# Designing a nanobody against a Sporomusa HNH nuclease domain protein

The target is an HNH nuclease domain-containing protein from Sporomusa.

Target sequence: MIPKTPRIKNPKLIKQIRSIGYCEYCSSRFALQVHHIKTRGAGGNDTEDNLICLCYLCHGWAHDGLIRKEELREIVNKRGRDYNVD

Starting nanobody, numbered sequentially along its chain: QVQLVESGGGLVQAGGSLRLSCAASGRTSSIIGMGWFRQAPGKEREFVAAINRSGIITYYADSVKGRFTISRDNAKNTVYLQMNSLKPEDTAVYYCAASEIPFNLGSAEYVHYWGQGTQVTVSS

Predicted starting complex, target first:
């Protein structure tokens, strides 16, 4: 059996993203969870550019396609840029 | 209930600029997105621009990209539309729109609240 390239797992980063404490799409503090923009089943990694903190409603809208993946990527890219200082 | 009040419309020469404002009041905590639609006489109401609650995500109709900029001031619950390089084809009543669900698809069907409209007239 040839091993497949494993996805990157990082439970510490997931906890860090959850500790943001608000939905990064709508700013709600209710029912927060960490969402993989590219799903684990599709090979999505536990990386800052693929993890976003969403409330229950926004998580559902992301699954339903009302919030698109490119919108979520724009949010997390801005988060990285805002914290990339000397 | 949410009330939307537009301002800033008027008459301007082609090539000019206007800034529209939309102040939201009432139970605004449920609003996920705000934006602008417009309607010229004899035409269907069409999407112009939208911005999400955080202000990070914006959408524009192709006809206004590069000329119009949507922004918001969350402290004032106010959304702005900066309209530059105006053309006679931009003449319309501009309506502020707000939704309790994302309406980044540009569909009026997702709009839950409408303003009364403000006239923008661009003369040649």
């Amino acid at each position: 059996m040839i091993p497949k390239t494993p996805r990157i797992k990082n439970p510490k980063l997931i906890k860090q993203i959850r500790s943001i404490g608000y939905c990064e799409y709508c700013s709600s503090r209710f029912a927060l969870q960490v969402h993989h923009i590219k799903t684990r089943g599709a090979g999505g990694n536990d990386t800052e550019d693929n993890l976003i903190c969403l409330c229950y409603l926004c998580h559902g809208w992301a699954h339903d396609g009302l919030i698109r993946k490119e919108e979520l990527r724009e949010i997390v890219n801005k988060r990285g840029r805002d914290y990339n200082v000397d | 209930q949410v009330q939307l009040v537009e301002s800033g419309g008027g008459l301007v020469q082609a090539g000019g600029s206007l800034r529209l404002s939309c102040a939201a009041s009432g139970r605004t905590s449920s609003i996920i997105g705000m934006g602008w639609f417009r309607q010229a006489p004899g035409k269907e109401r069409e999407f112009v621009a939208a911005i999400n609650r955080s202000g990070i995500i914006t959408y524009y109709a192709d006809s206004v990209k590069g000329r119009f900029t949507i922004s918001r001031d969350n402290a004032k619950n106010t959304v702005y539309l900066q309209m530059n390089s105006l053309k006679p084809e931009d003449t319309a009543v501009y309506y502020c729109a707000a939704s309790e669900i994302p309406f980044n698809l540009g569909s009026a069907e997702y709009v839950h609240y409408w303003g009364q409209g403000t006239q923008v007239t661009v003369s040649s």

All structures and binding outcomes here come from computer prediction, and none has been measured in the lab.

## The binder's three loops

What would you expect from making S54G, Y59F and N104D together in the binder? Expect much weaker binding. Originally, S54 in CDR2 grazes the target's Y25, while Y59 in CDR2 and N104 in CDR3 both hydrogen-bond to the target's E71. The variant has no reliable pose. Phenylalanine lacks the bonding hydroxyl and aspartate could repel E71, but no single change can be blamed.

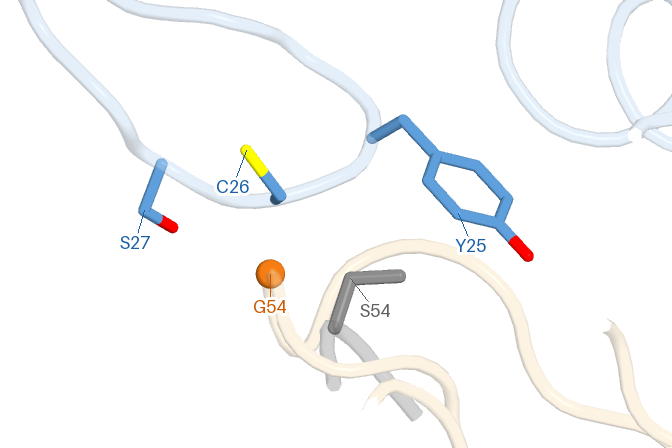
S54G near target Y25, C26 and S27, with the old side chain gray, the new one orange and target residues blue. These views use one predicted model apiece and draw its polar contacts as dashes; the description keeps to bonds found in a majority of the models.

How does L105I alter the way the binder recognises the target? Predicted recognition is essentially unchanged. Both leucine and isoleucine at this CDR3 position only brush the target's R68, so reshaping the side chain probably matters little. L105 stays.

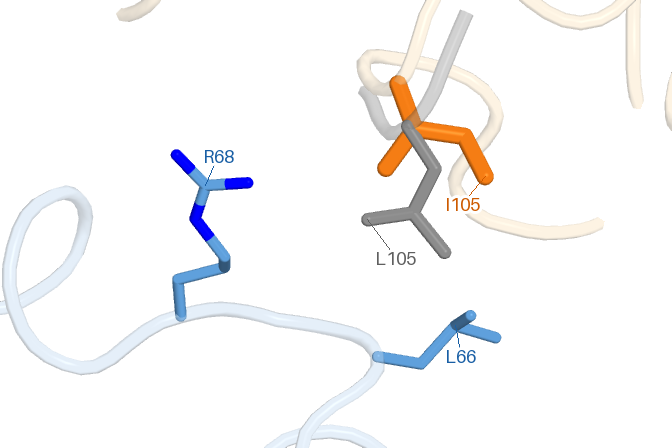
L105I beside target L66 and R68.

Were the binder to carry I32S, how would it fare against the best design so far? Likely far worse. I32 in CDR1 rests against the target's C26 and W61, and with serine the model cannot settle on a pose. A small polar side chain presumably leaves that greasy surface poorly covered.

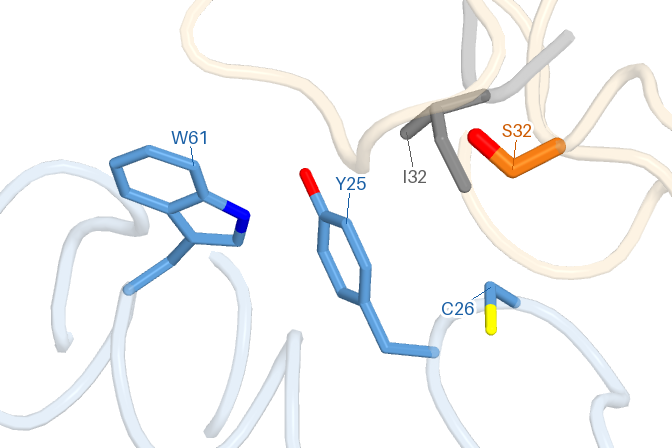
I32S with target Y25, C26 and W61.

What's the effect of I57V on binding? Negative, the model predicts. I57 in CDR2 lies against E71, E74 and I75 on a target helix, and the valine variant has no dependable placement. Being a carbon shorter, valine may not reach far enough.

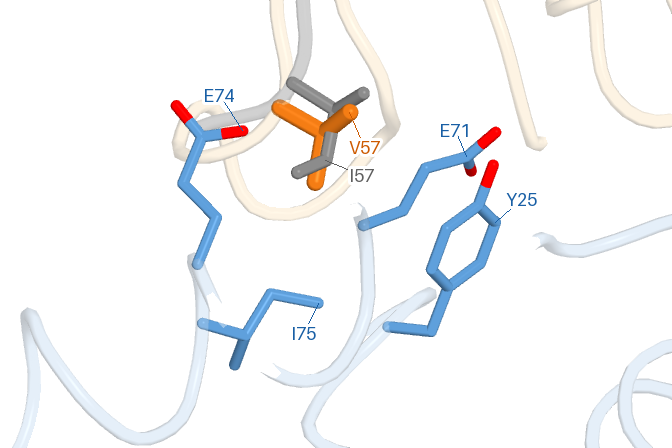
I57V facing target Y25, E71, E74 and I75.

What's the binding verdict on N52G, I101K and L105I together? Unfavorable: much weaker predicted binding, with no trustworthy pose. Beforehand, N52 in CDR2 skims the target's Y25, I101 in CDR3 leans on its W61, and L105 brushes its R68. L105I was harmless alone, so suspicion falls on the other changes, which this round cannot separate.

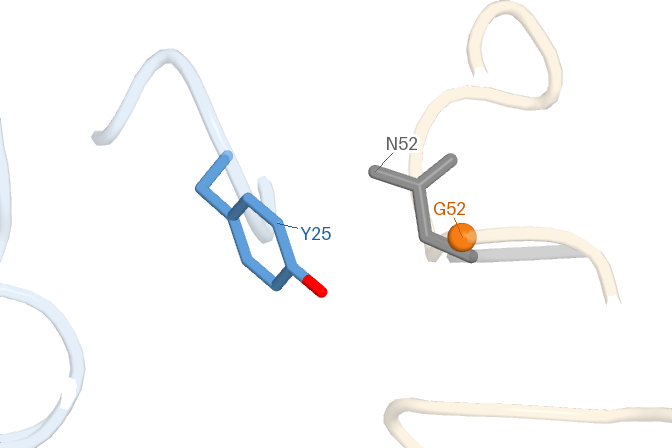
N52G near target Y25, laid onto the earlier design's pose.

## CDR3 at the target's W61, L66 and I67

What would you expect if the binder took P102L? Expect far weaker binding. P102 nestles against the target's W61, L66 and I67, whereas the leucine variant cannot be placed with confidence. Leucine is hydrophobic too, so greasiness alone seems insufficient.

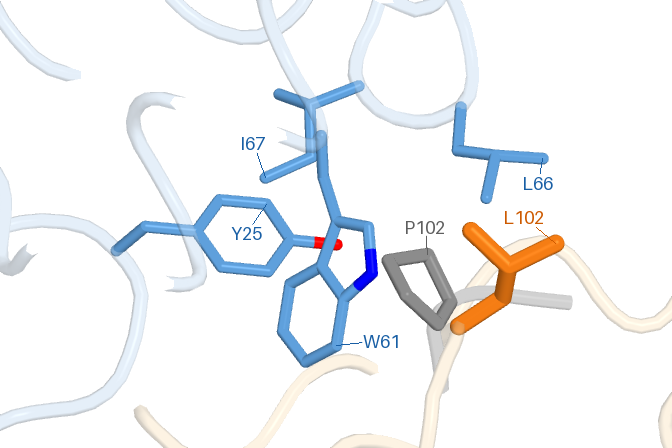
P102L overlaid on the earlier pose, with target Y25, W61, L66 and I67.

How does P102F alter recognition? It worsens sharply in the prediction. Proline's contacts with that same patch again give way to an uncertain pose. An aromatic ring might seem a natural partner for the target's W61, but it may be too bulky here.

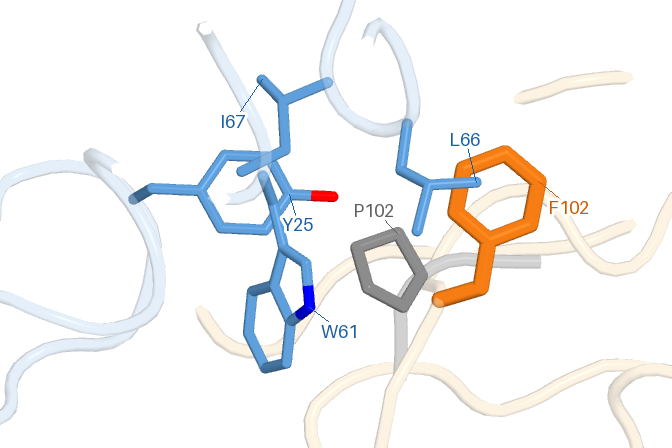
P102F on the earlier pose, among target Y25, W61, L66 and I67.

Were the binder to carry P102A, how would it compare? Likely far worse, again without a credible pose. Crowding cannot explain a loss with something as small as alanine. Taken together, these replacements suggest that proline's ring both fits the patch and holds CDR3 in a useful shape. P102 stays.

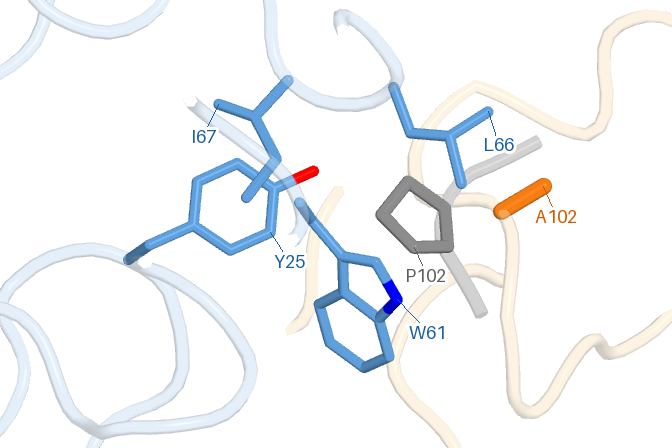
P102A set into the earlier pose, beside target Y25, W61, L66 and I67.

## Around the target's E71

What does I57L do for binding? The predicted effect is positive. Leucine keeps isoleucine's contacts with the target's E71, E74 and I75 and also reaches its Y25. Branching farther from the backbone apparently lets it bridge helix and loop, which fits the poorer result with short valine. I57L is carried forward.

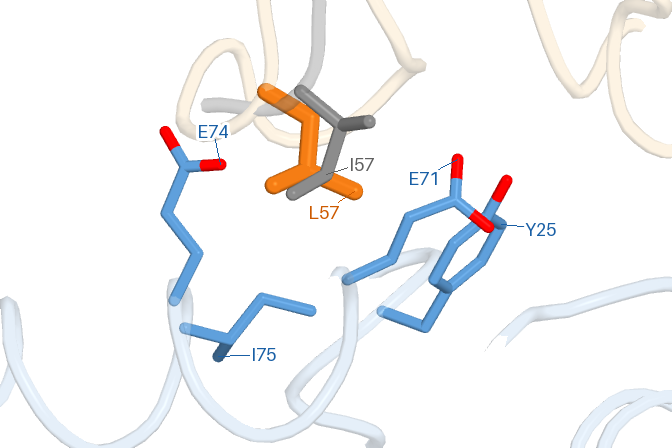
I57L with target Y25, E71, E74 and I75.

What's the verdict on E100L? Indifferent: no real change in predicted binding. Glutamate and leucine at this CDR3 position each make only glancing contact with the target's W61, so removing the charge seems to count for little. The best design so far keeps E100.

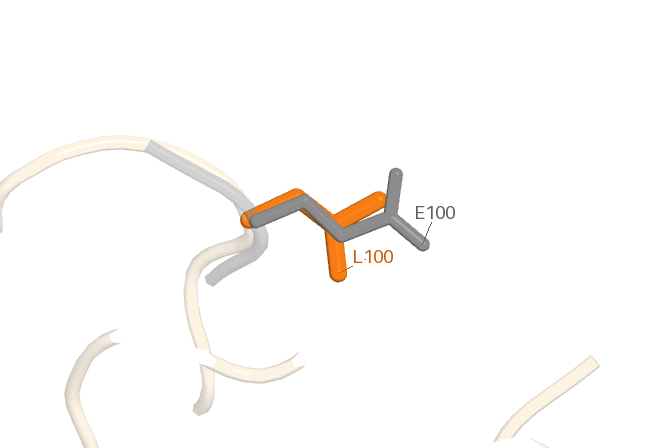
E100L, with no target residue close enough to draw.

What would you expect from combining E100L, N104R and L105G? Expect stronger binding, probably. In the best design so far, the binder's N104 no longer holds a steady contact. Arginine there forms a salt bridge with the target's E71, hydrogen-bonds to the backbone of its L66 and lies along its R68, despite their like charges.

The binder's L100 still only grazes the target's W61, and position 105 has no lasting contact before or after. Arginine is the plausible source of the gain, though glycine could help the loop bend. All three changes are carried forward.

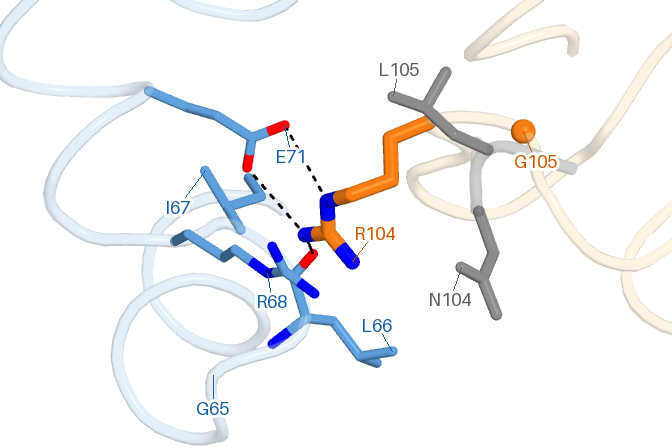
N104R and L105G near target L66, R68 and E71.

How do N52Y, Y59R and P102S alter recognition? The model has it worsening greatly, with no settled pose. Going in, the binder's N52 hydrogen-bonds to the backbone of the target's Y25, Y59 bonds to E71, and P102 touches Y25, W61, L66 and I67. Losing proline could be enough, given the earlier rounds, so we learn little about the other changes.

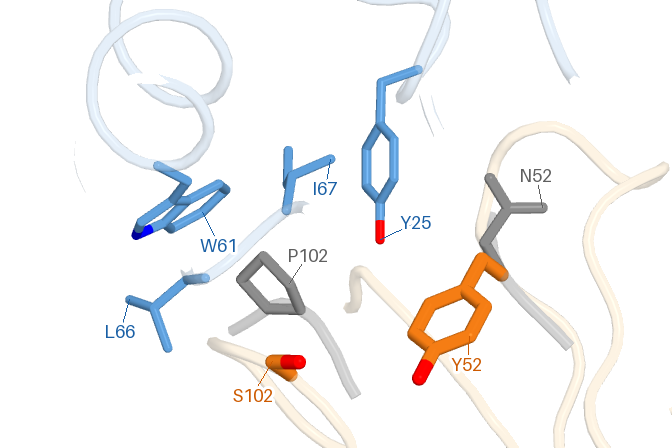
P102S and N52Y laid onto the earlier pose, with target Y25, W61, L66 and I67.

Were the binder to carry Y59G, I101V and F103Y, how would it fare? Likely far worse than the best design so far, and its pose is uncertain. Glycine cannot supply Y59's hydrogen bond to the target's E71, while I101 and F103 had only light contact with the target's W61 and Y25, respectively. The lost tyrosine is a reasonable suspect, but it is never changed alone.

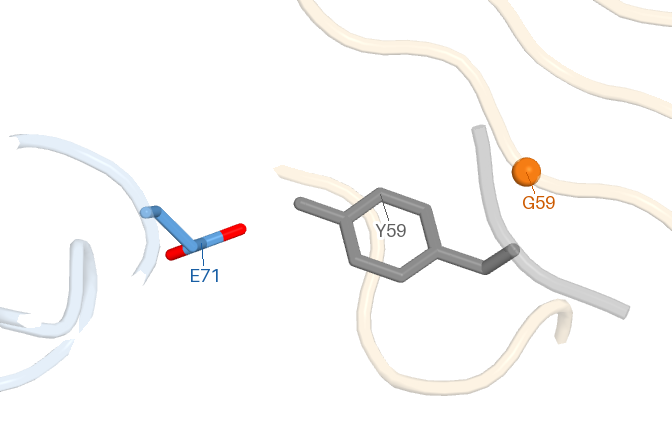
Y59G opposite target E71.

## The rim of CDR3 and the target's Y25 loop

What's the effect of A108E? Neutral, as modelled. Neither residue at this CDR3 position keeps contact with the target. A hydrogen bond appears elsewhere, from the binder's S54 to the backbone of the target's Y25, but brings no clear benefit. A108 stays.

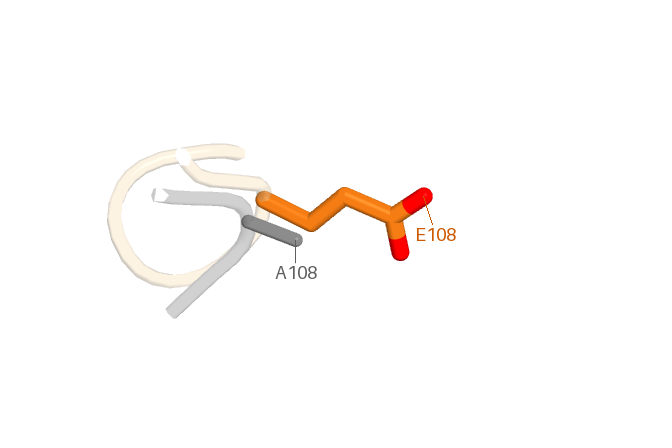
A108E, with no target residue near enough to show.

What's the binding verdict on I101R? Indifferent: predicted binding holds about level. Isoleucine only skims the target's W61 in this design, and arginine lightly touches W61 and L66. A positive charge is evidently tolerated here, which cautions against blaming I101K for the earlier loss. I101 is retained.

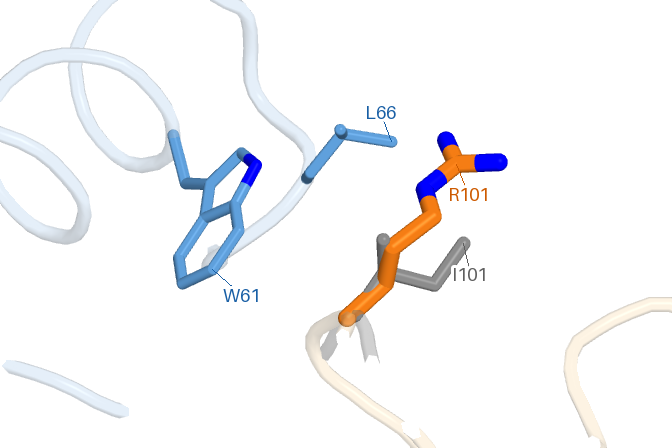
I101R beside target W61 and L66.

What would you expect from R53G? Expect stronger binding, probably. Arginine at this CDR2 position rests on the target's C26. Glycine instead uses its backbone to hydrogen-bond with the backbone of the target's Y25 and with S27.

Its neighbours gain too: the binder's N52 settles against Y25, and S54 bonds to the backbones of the target's E24 and Y25. Dropping the side chain seems to let CDR2 draw closer or adopt a better shape. R53G is carried forward.

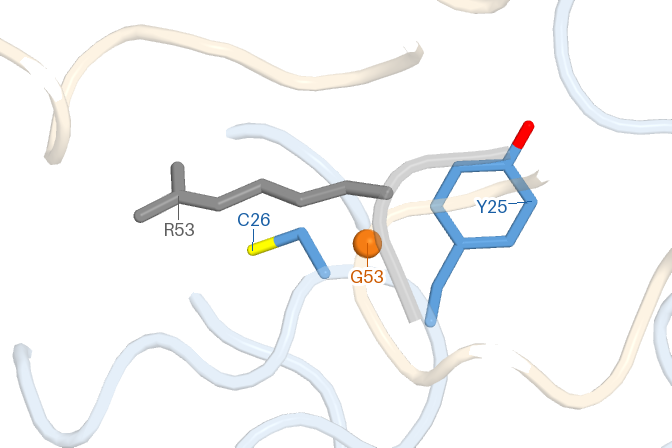
R53G next to target Y25 and C26.

## Along CDR3

How do S99A, A108E and H112N alter recognition? The prediction is about the same. None of these binder positions has a steady contact with the target before or after, which probably explains the indifference. The changes are not kept.

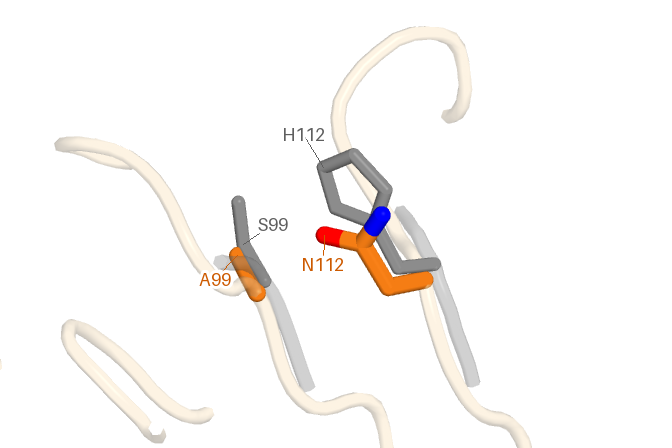
S99A and H112N, with no target residue within drawing range.

Were the binder to carry R104L, how would it compare? Likely worse. Arginine's salt bridge to the target's E71, hydrogen bond to the L66 backbone and contact with R68 all vanish, leaving leucine just brushing L66. This single change supports a real role for R104, whose polar bonds appear to outweigh any repulsion from R68. R104 stays.

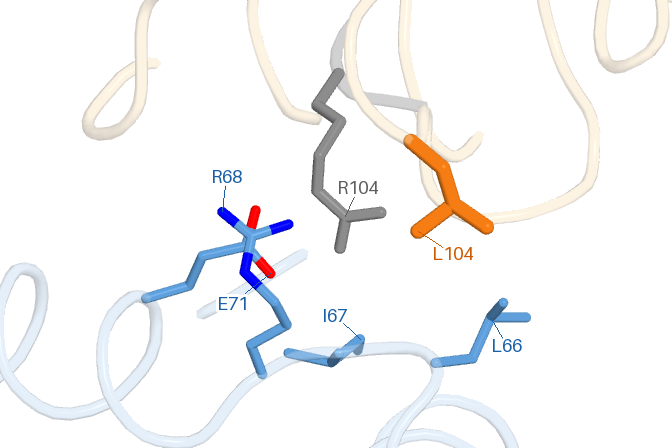
R104L with target L66, I67, R68 and E71.

What's the effect of I101R, F103W and S107N? Neutral, by prediction. The binder's I101, now resting properly on the target's W61, becomes an arginine that grazes W61 and L66. Position 103 only skims the target's Y25 with either ring, and position 107 makes no lasting contact either way. The larger side chains seem to find little to grip, and none is adopted.

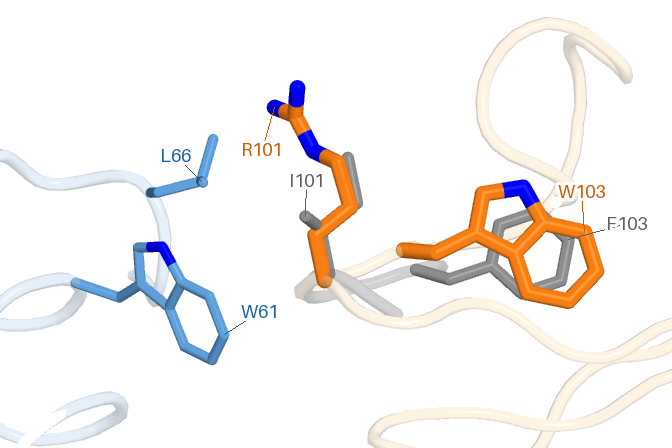
I101R and F103W near target W61 and L66.

## What this target wants

The best design overall carries R53G, I57L, E100L, N104R and L105G. It is predicted to bind far better than the start, with a confidently modelled interface.

Final sequence: QVQLVESGGGLVQAGGSLRLSCAASGRTSSIIGMGWFRQAPGKEREFVAAINGSGILTYYADSVKGRFTISRDNAKNTVYLQMNSLKPEDTAVYYCAASLIPFRGGSAEYVHYWGQGTQVTVSS

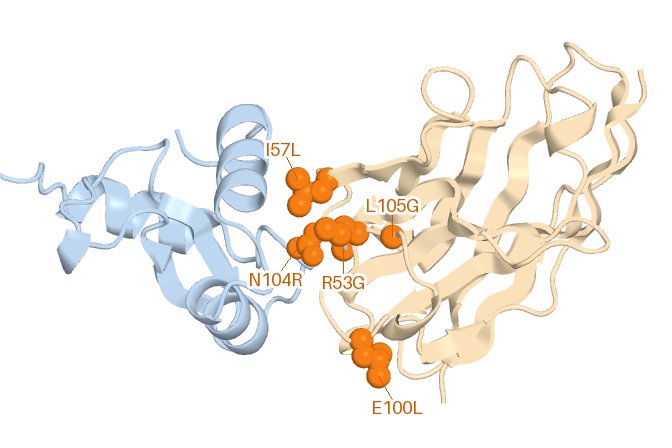
The final complex, with the target pale blue, the binder pale orange and side chains that differ from the start as orange spheres.

The predictions favor hydrophobic cover for the target's Y25, C26, W61, L66 and I67, supplied by isoleucine at binder position 32 and proline at 102. I101 adds contact with W61, though arginine is tolerated there. Along the target helix, they favor leucine at binder position 57, reaching from E71, E74 and I75 across to Y25, with I56 beside it against I75 and K78.

They also favor close backbone pairing with the target's E24 to S27 loop, using glycine at binder position 53 between N52 and S54. The binder's framework N74 adds a hydrogen bond to the target's S27. For the target's E71, the preferred partners are a salt-bridging arginine at binder position 104 and the hydrogen-bonding Y59, although the evidence for that tyrosine comes only from combined changes.

The predictions argue against replacing the binder's P102, putting a small polar residue at 32, shortening 57, restoring arginine at 53 or trading R104 for leucine. The changes tried at peripheral binder positions such as 99, 100, 107, 108 and 112 offer little predicted gain.